# Changing a nanobody's loops against an OmpA-like domain

The nanobody covers a patch on an OmpA-like domain-containing protein from a Flavobacteriales bacterium, where a helix lies beside strands that include the start of the chain. Valines, leucines and methionines give this surface a nonpolar character, with glutamine and charged side chains among them.

Target sequence: MKVEQRNGKVYVSLEAELLFPSGSAIVDEKGRELLAQLGMVIAEQQDLEIIIEGHTDSDKLVSPNFPHNNWELSVLRATSVLEIIRDVPGVNPSILTASGRGEFHPVDESDKSRNRRIEVILAPKLDALFDLLED

Starting nanobody: QVQLVESGGGLVQPGGSLRLSCAASGFTILAYNLYWVRQAPGKGPEWLSHMGALSGETKYTDSVKGRFTISRDNAKNTLYLQMNSLKPDDTAVYYCVARNLVNKGLVYWGQGTQVTVSS

Folding the sequences together gives this model.
Amino acid sequence: MKVEQRNGKVYVSLEAELLFPSGSAIVDEKGRELLAQLGMVIAEQQDLEIIIEGHTDSDKLVSPNFPHNNWELSVLRATSVLEIIRDVPGVNPSILTASGRGEFHPVDESDKSRNRRIEVILAPKLDALFDLLED
Amino acid sequence: QVQLVESGGGLVQPGGSLRLSCAASGFTILAYNLYWVRQAPGKGPEWLSHMGALSGETKYTDSVKGRFTISRDNAKNTLYLQMNSLKPDDTAVYYCVARNLVNKGLVYWGQGTQVTVSS
């Protein structure tokens, strides 16, 4: 798990292997524990939007069954993470967004395991961000 | 109400050990960057150790590296500082400090605990 702060946002990057069995969007027990901790942090915050982004590596997923491709896998994984965070006491579900970005935003072209990830972005709400930028 | 309460200070001989505790209430320490800071008589504050929010990544200043260990127990909502091989120069008031991961202006300080290293 990597935590970075930039431009008034907090980026929590979780490799897929920390959350999911290989090729799965079902979160394992270890992944549930990590996401519960993150949910507790989210529950303490005010005036935030939470964006959960799924990312894959460049290996093409082709399947006759859902998920059929990397786009669908990335969205499904983000949704699974959202559902666990949502269930943490004190998390307001209206601040959560799940999205999939497929394979097109790699962080390390030489290490596919780092590209297979969930990014959880803790961001000020858009209106609050404009207030911060206006001096 | 938000509170940080240090304990475990006292008088110890050179070469001895102490474990400081910092109990937090009113917030979850996992959401905070955590620090140990000391202030010796007549000196400015010295940042000793840091533990990152969520990740738990640790850093130490050179003067304590290898002798002091920062740790956290999320279930007890408590930060620790294990201090080994104590020297007279380690005599100070020790503070725990919590800085919110998201709102960097939100900083809490404990009241401090006295550590005295003397024969």

Numbering runs sequentially along each chain rather than following an antibody scheme. All structures and binding effects described here come from computation, and none is measured.

At the start, the binder's first loop, CDR1, meets the target's helix through binder residues Thr28, Leu30 and Ala31. Leu54 in CDR2 spans helix and strand, while Leu101, Val102 and Lys104 in CDR3 lie mainly against the strands. Each mutant is built on, and compared with, the best design so far, called the baseline. All changes are in the binder.

## Tyr32 to Asp and Leu101 to Ile

Changing Tyr32 to Asp and Leu101 to Ile has a negative predicted effect. In the baseline, Tyr32 only grazes target Glu44, whereas Leu101 rests against target Val3, Gln5 and Val10 and makes a backbone hydrogen bond to Gln5. The mutant cannot be placed reliably on the target. Charge repulsion near Glu44 or a poorer fit of isoleucine could be responsible.

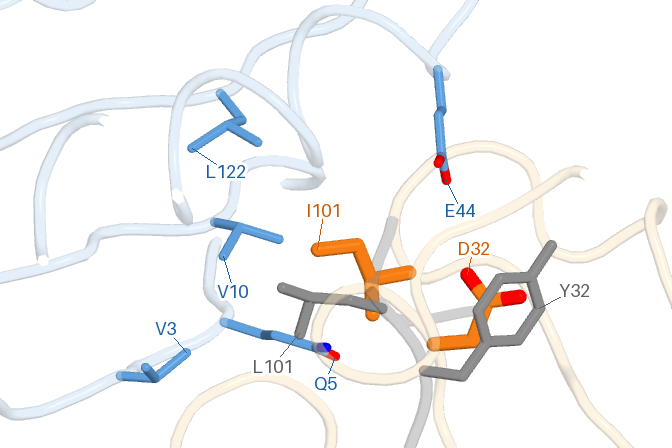
Leu101 to Ile and Tyr32 to Asp, with old side chains gray, new ones orange, and target residues including Val3, Gln5, Val10 and Glu44 blue. Only one of the repeated predictions is pictured each time, with dashes for its possible hydrogen bonds; the text goes by what most predictions agree on, which may be fewer bonds.

## Ala31 to Val and Val102 to Ile

For Ala31 to Val with Val102 to Ile, the predicted effect is negative. Ala31 sits against target Val41, and Val102 against target Gln45 and Leu48. Both replacements add nonpolar bulk where room may be limited, but no dependable binding geometry emerges to show which matters.

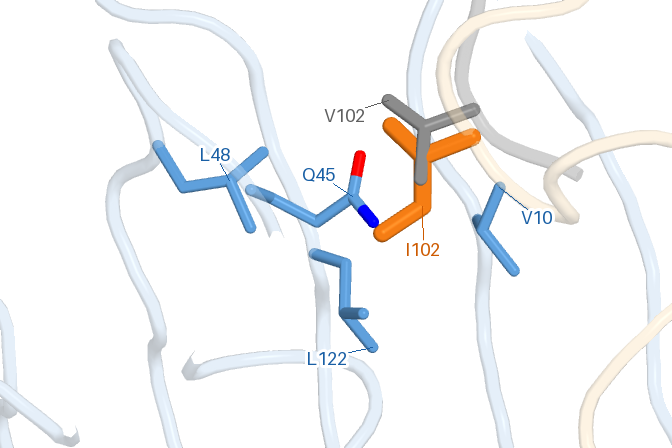
Val102 to Ile beside target Val10, Gln45, Leu48 and Leu122.

## Leu101 to Thr and Lys104 to Asn

This mutant pairs Leu101 to Thr with Lys104 to Asn, and the predicted effect is negative. Both original side chains touch target Gln5, and the new contacts are uncertain. Threonine offers the target's valines less nonpolar surface, while asparagine lacks lysine's reach, so either could loosen the loop's hold.

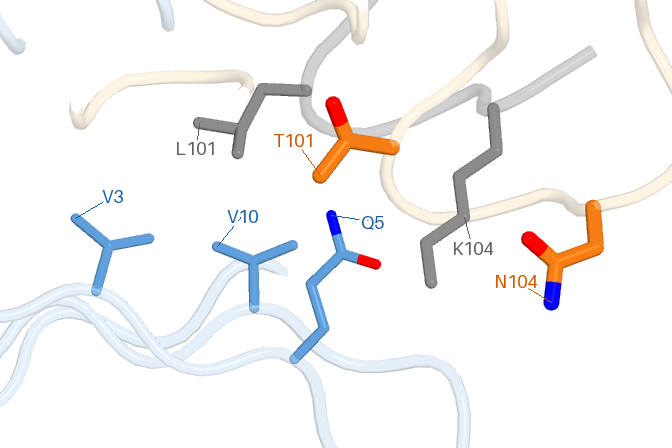
Leu101 to Thr and Lys104 to Asn near target Val3, Gln5 and Val10.

## Ser55 to Trp and Leu101 to Val

Together, Ser55 to Trp and Leu101 to Val give a negative predicted effect. Ser55 brushes target Met1 and Val3 in the baseline, and the mutant has no well-defined placement. A large indole might crowd the start of the target chain, or valine might fall short of the strand surface that leucine reaches.

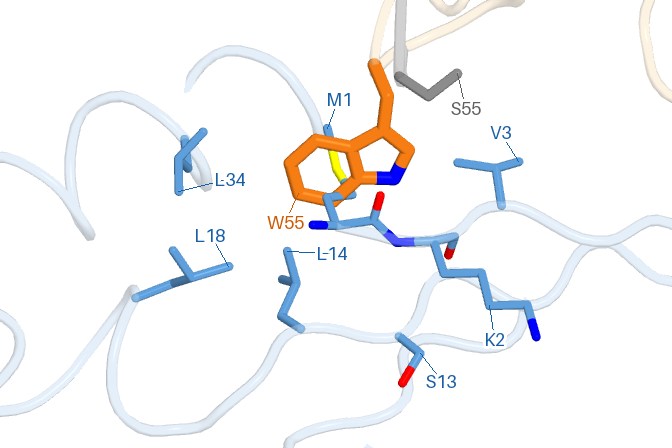
Ser55 to Trp, overlaid on the baseline pose, near target Met1, Lys2 and Val3.

## Leu101 to Trp

The predicted effect of Leu101 to Trp alone is negative. Leucine's fit against target Val3, Gln5 and Val10 gives way to an uncertain complex. Tryptophan is also hydrophobic, so size and shape probably matter here. That reading fits the isoleucine, threonine and valine mutants, although each carries a second change.

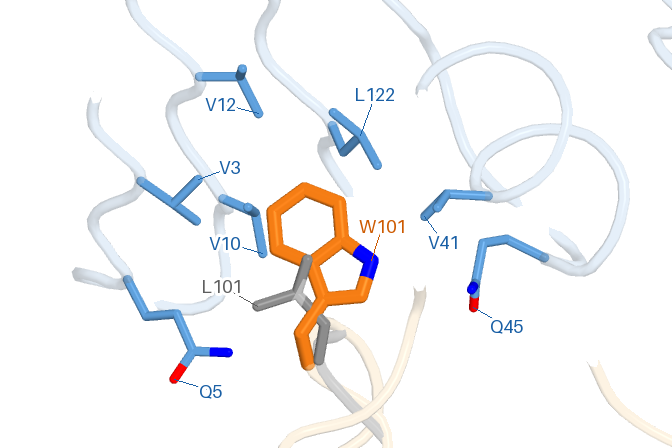
Leu101 to Trp, overlaid on the baseline pose, among target Val3, Gln5, Val10 and Val12.

## Leu30 to Met and Ala31 to Ile

Combining Leu30 to Met and Ala31 to Ile has a negative predicted effect. Both original residues lean on target Val41, and Leu30 also meets target Gln37. The mutant's contacts are unresolved. Flexible methionine may settle less readily on the helix, or isoleucine may push the loop away from it.

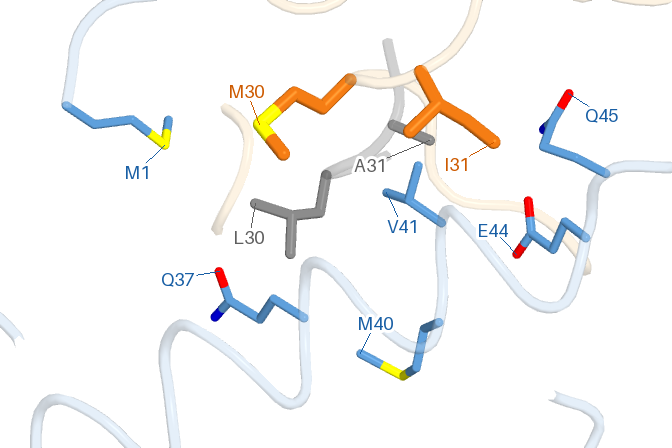
Ala31 to Ile and Leu30 to Met beside target Gln37, Met40, Val41 and Glu44.

## Leu30 to Phe

With Leu30 to Phe as the only change, the predicted effect is negative. No trustworthy arrangement replaces leucine's contacts with target Gln37 and Val41. A flat, rigid ring may follow this stretch of helix less well than a branched aliphatic chain.

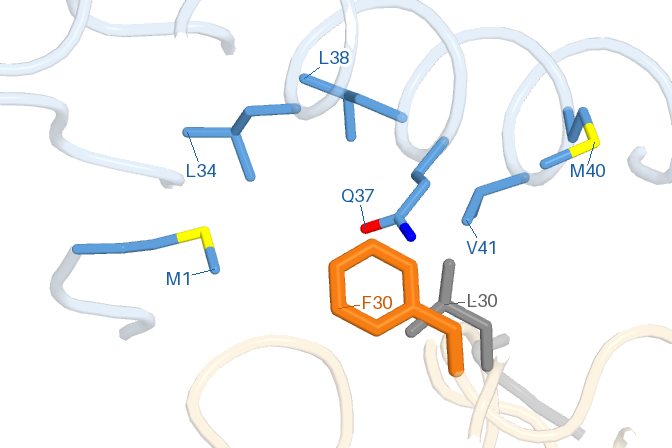
Leu30 to Phe near target Gln37, Leu38, Met40 and Val41.

## Phe27 to Trp and Thr28 to Glu

Phe27 to Trp plus Thr28 to Glu has a negative predicted effect, leaving the starting design as the baseline. Phe27 only skims target Glu44, but Thr28 lies against it and hydrogen bonds to it through both side chain and backbone. The mutant's position is unclear. Facing one carboxylate with another is a plausible cause, though the larger ring may contribute.

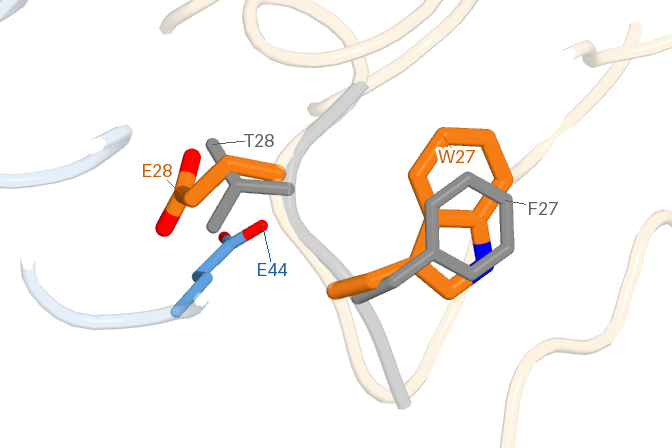
Thr28 to Glu and Phe27 to Trp beside target Glu44.

## Arg99 to Ile

Arg99 to Ile has a positive predicted effect, and this mutant becomes the baseline. Neither residue makes a consistent target contact, and binder Lys104 loses its packing against target Gln5, so the contacts do not explain the gain. An influence on the shape of CDR3 is possible.

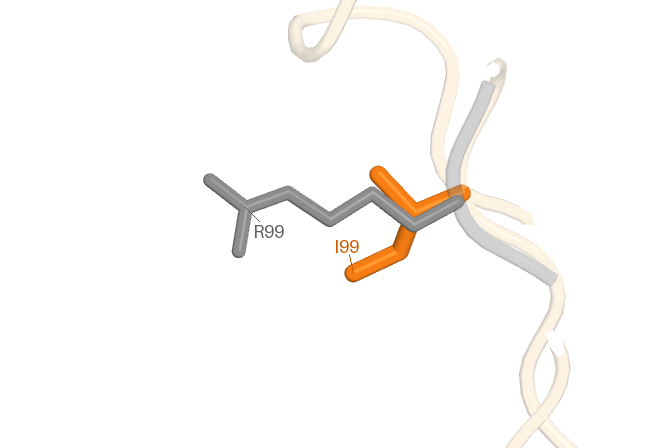
Arg99 to Ile, with no target residue close enough to draw.

## Phe27 to Trp and Val102 to Tyr

For Phe27 to Trp with Val102 to Tyr, the predicted effect is strongly negative. In the baseline, Phe27 is marginal to target Glu44 and Val102 nestles against target Gln45 and Leu48. The mutant finds no convincing placement. Tyrosine may be too large for valine's site, but Trp27 now appears in two unfavorable mutants and cannot be cleared.

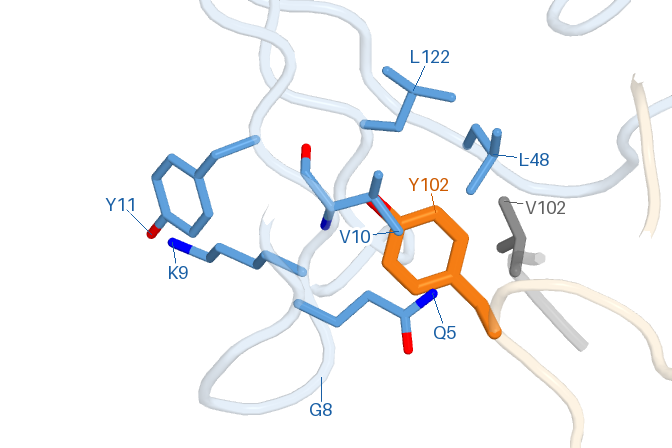
Val102 to Tyr, overlaid on the baseline pose, near target Val10, Leu48 and Leu122.

## Leu30 to Gly and Ser55 to Gly

Changing Leu30 to Gly and Ser55 to Gly produces a large negative predicted effect. Leu30 covers target Gln37 and Val41, and Ser55 in this baseline rests on target Val3. Glycine removes both side chains and allows more backbone motion, either of which could explain the poorly defined complex.

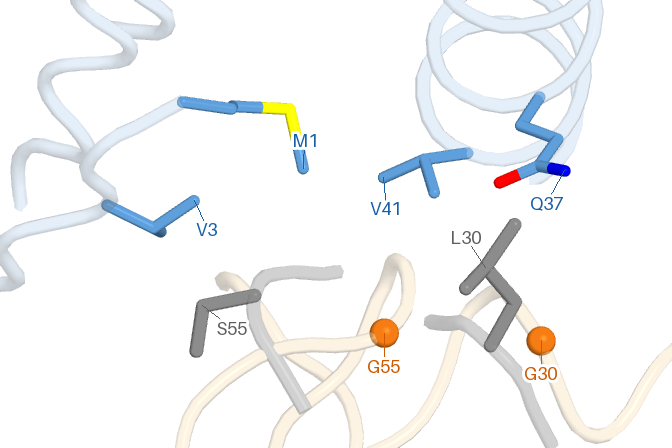
Leu30 to Gly and Ser55 to Gly near target Met1, Val3, Gln37 and Val41.

## Ser55 to Asp and Lys104 to Pro

The predicted effect of Ser55 to Asp with Lys104 to Pro is positive, and both enter the baseline. Asp55 keeps serine's contact with target Val3. Lys104's hydrogen bond to target Gln5 disappears, and proline makes no lasting contact. Elsewhere, binder Thr28 gains packing against target Glu44 but loses its side-chain hydrogen bond. Proline may stiffen CDR3 usefully, although the two changes cannot be separated.

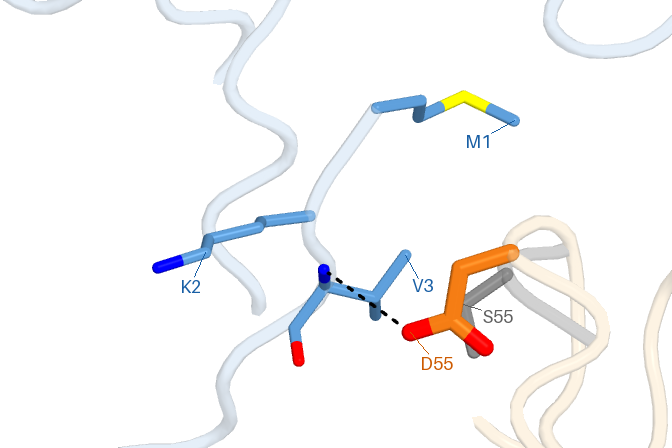
Ser55 to Asp beside target Met1, Lys2 and Val3.

## Leu30 to Gly and Val102 to Ile

Leu30 to Gly paired with Val102 to Ile has a strongly negative predicted effect. One change removes the side chain on target Gln37 and Val41, and the other enlarges the one on target Gln45 and Leu48. The resulting complex is unreliable. Each change has appeared in another unfavorable pair, so both remain suspect.

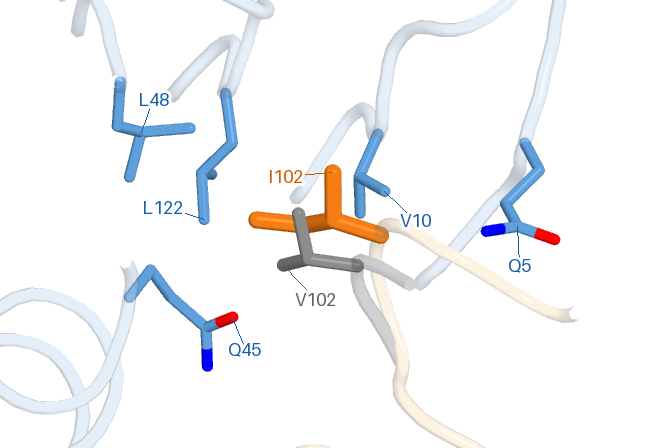
Val102 to Ile among target Val10, Gln45, Leu48 and Leu122.

## Thr28 to Ile and Asp55 to Asn

With Thr28 to Ile and Asp55 to Asn, the predicted effect is positive, and both are carried forward. Ile28 retains the packing and backbone hydrogen bond with target Glu44 and also reaches target Met40, a natural partner for a nonpolar side chain. Asn55 stays on target Val3 and adds a hydrogen bond to the backbone of target Met1, perhaps because its amide can donate where aspartate only accepts. Either new contact could account for the gain.

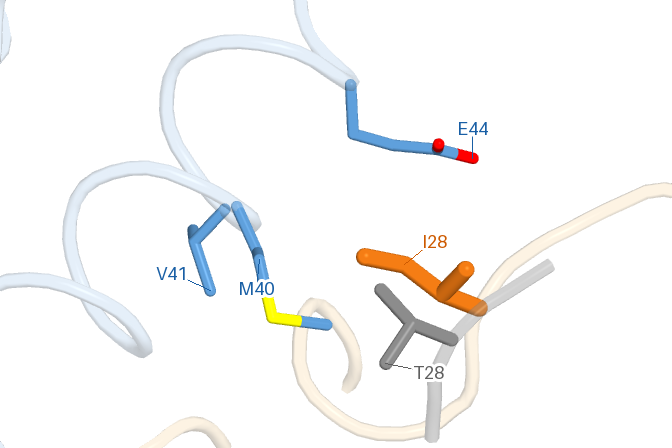
Thr28 to Ile beside target Met40, Val41 and Glu44.

## Leu54 to Ala

On its own, Leu54 to Ala has a large negative predicted effect. Leucine links target Val3 on the strand with target Leu38 and Val41 on the helix, and with alanine the nanobody has no dependable position. A methyl group is probably too short to fill this nonpolar junction.

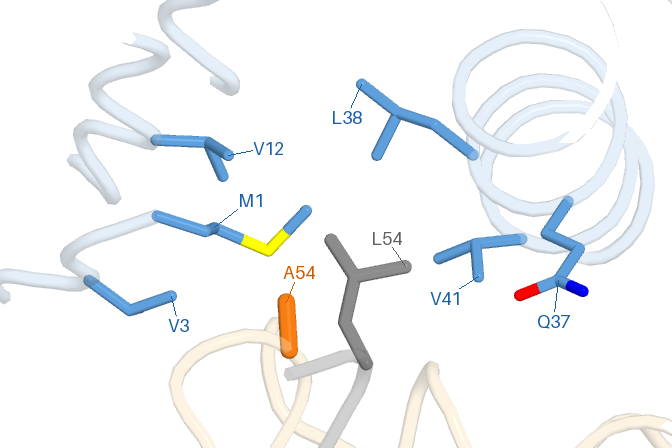
Leu54 to Ala among target Val3, Val12, Leu38 and Val41.

## Leu30 to Gly

For Leu30 to Gly alone, the predicted effect is strongly negative. The contacts with target Gln37 and Val41 vanish, and glycine makes no persistent replacement. This loss could suffice to explain both earlier Gly30 mutants, which therefore say little about their other changes.

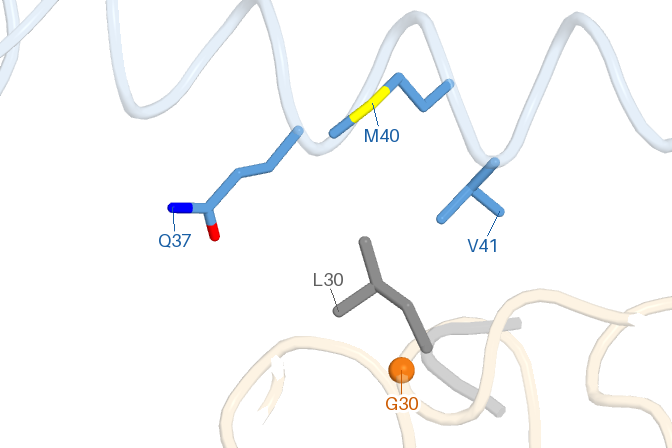
Leu30 to Gly beside target Gln37, Met40 and Val41.

## Ile29 to Val and Gly105 to Ser

Ile29 to Val together with Gly105 to Ser gives a positive predicted effect, and both are kept. Neither position steadily touches the target before or after, so the contacts offer no explanation. The changes may adjust how the loops are supported.

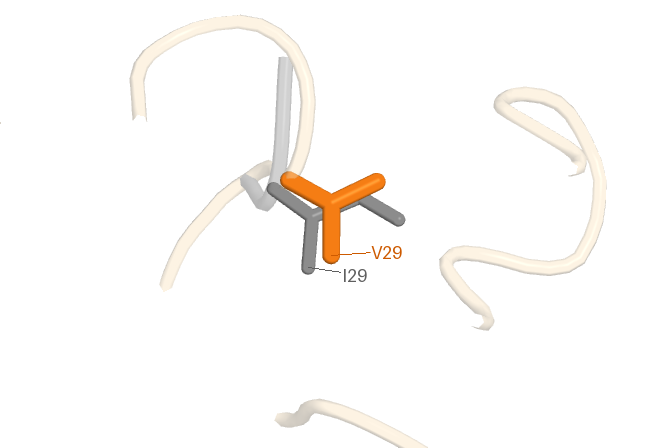
Ile29 to Val, with no target residue near enough to show.

## The resulting nanobody

This last mutant is the best overall, with predicted binding far better than that of the start and a moderately confident modelled interface. It carries Thr28 to Ile, Ile29 to Val, Ser55 to Asn, Arg99 to Ile, Lys104 to Pro and Gly105 to Ser.

Final sequence: QVQLVESGGGLVQPGGSLRLSCAASGFIVLAYNLYWVRQAPGKGPEWLSHMGALNGETKYTDSVKGRFTISRDNAKNTLYLQMNSLKPDDTAVYYCVAINLVNPSLVYWGQGTQVTVSS

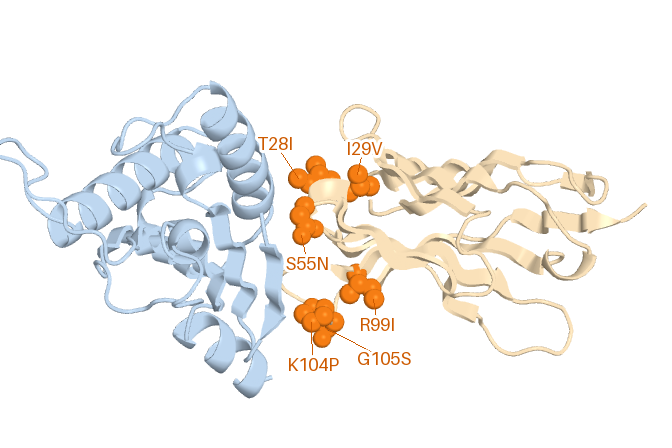
The whole final complex, with the target pale blue, the binder pale orange and side chains that differ from the start as orange spheres.

## What this target wants from a binder

The predictions favor an aliphatic core of binder leucines: Leu30 on target Gln37 and Val41, Leu54 between target Val3, Leu38 and Val41, and Leu101 on target Val3 and Val10, with a backbone hydrogen bond to Gln5. Single changes support each of these. Small nonpolar residues at binder positions 31 and 102 also appear suitable, though that evidence comes only from paired changes.

Around this core, the favored design has nonpolar Ile28, which reaches target Met40 while keeping its backbone bond to Glu44, and the neutral amide of Asn55, which bonds to the backbone of target Met1. Positions without steady contacts count too: the predictions prefer isoleucine to arginine at binder position 99, while Val29, Pro104 and Ser105 each belong to a favorable pair.

The predictions argue against cutting back binder Leu30 or Leu54, and against aromatic rings in place of Leu30 or Leu101. More tentatively, they discourage extra bulk at binder positions 27, 31 and 102, and acidic side chains facing target Glu44.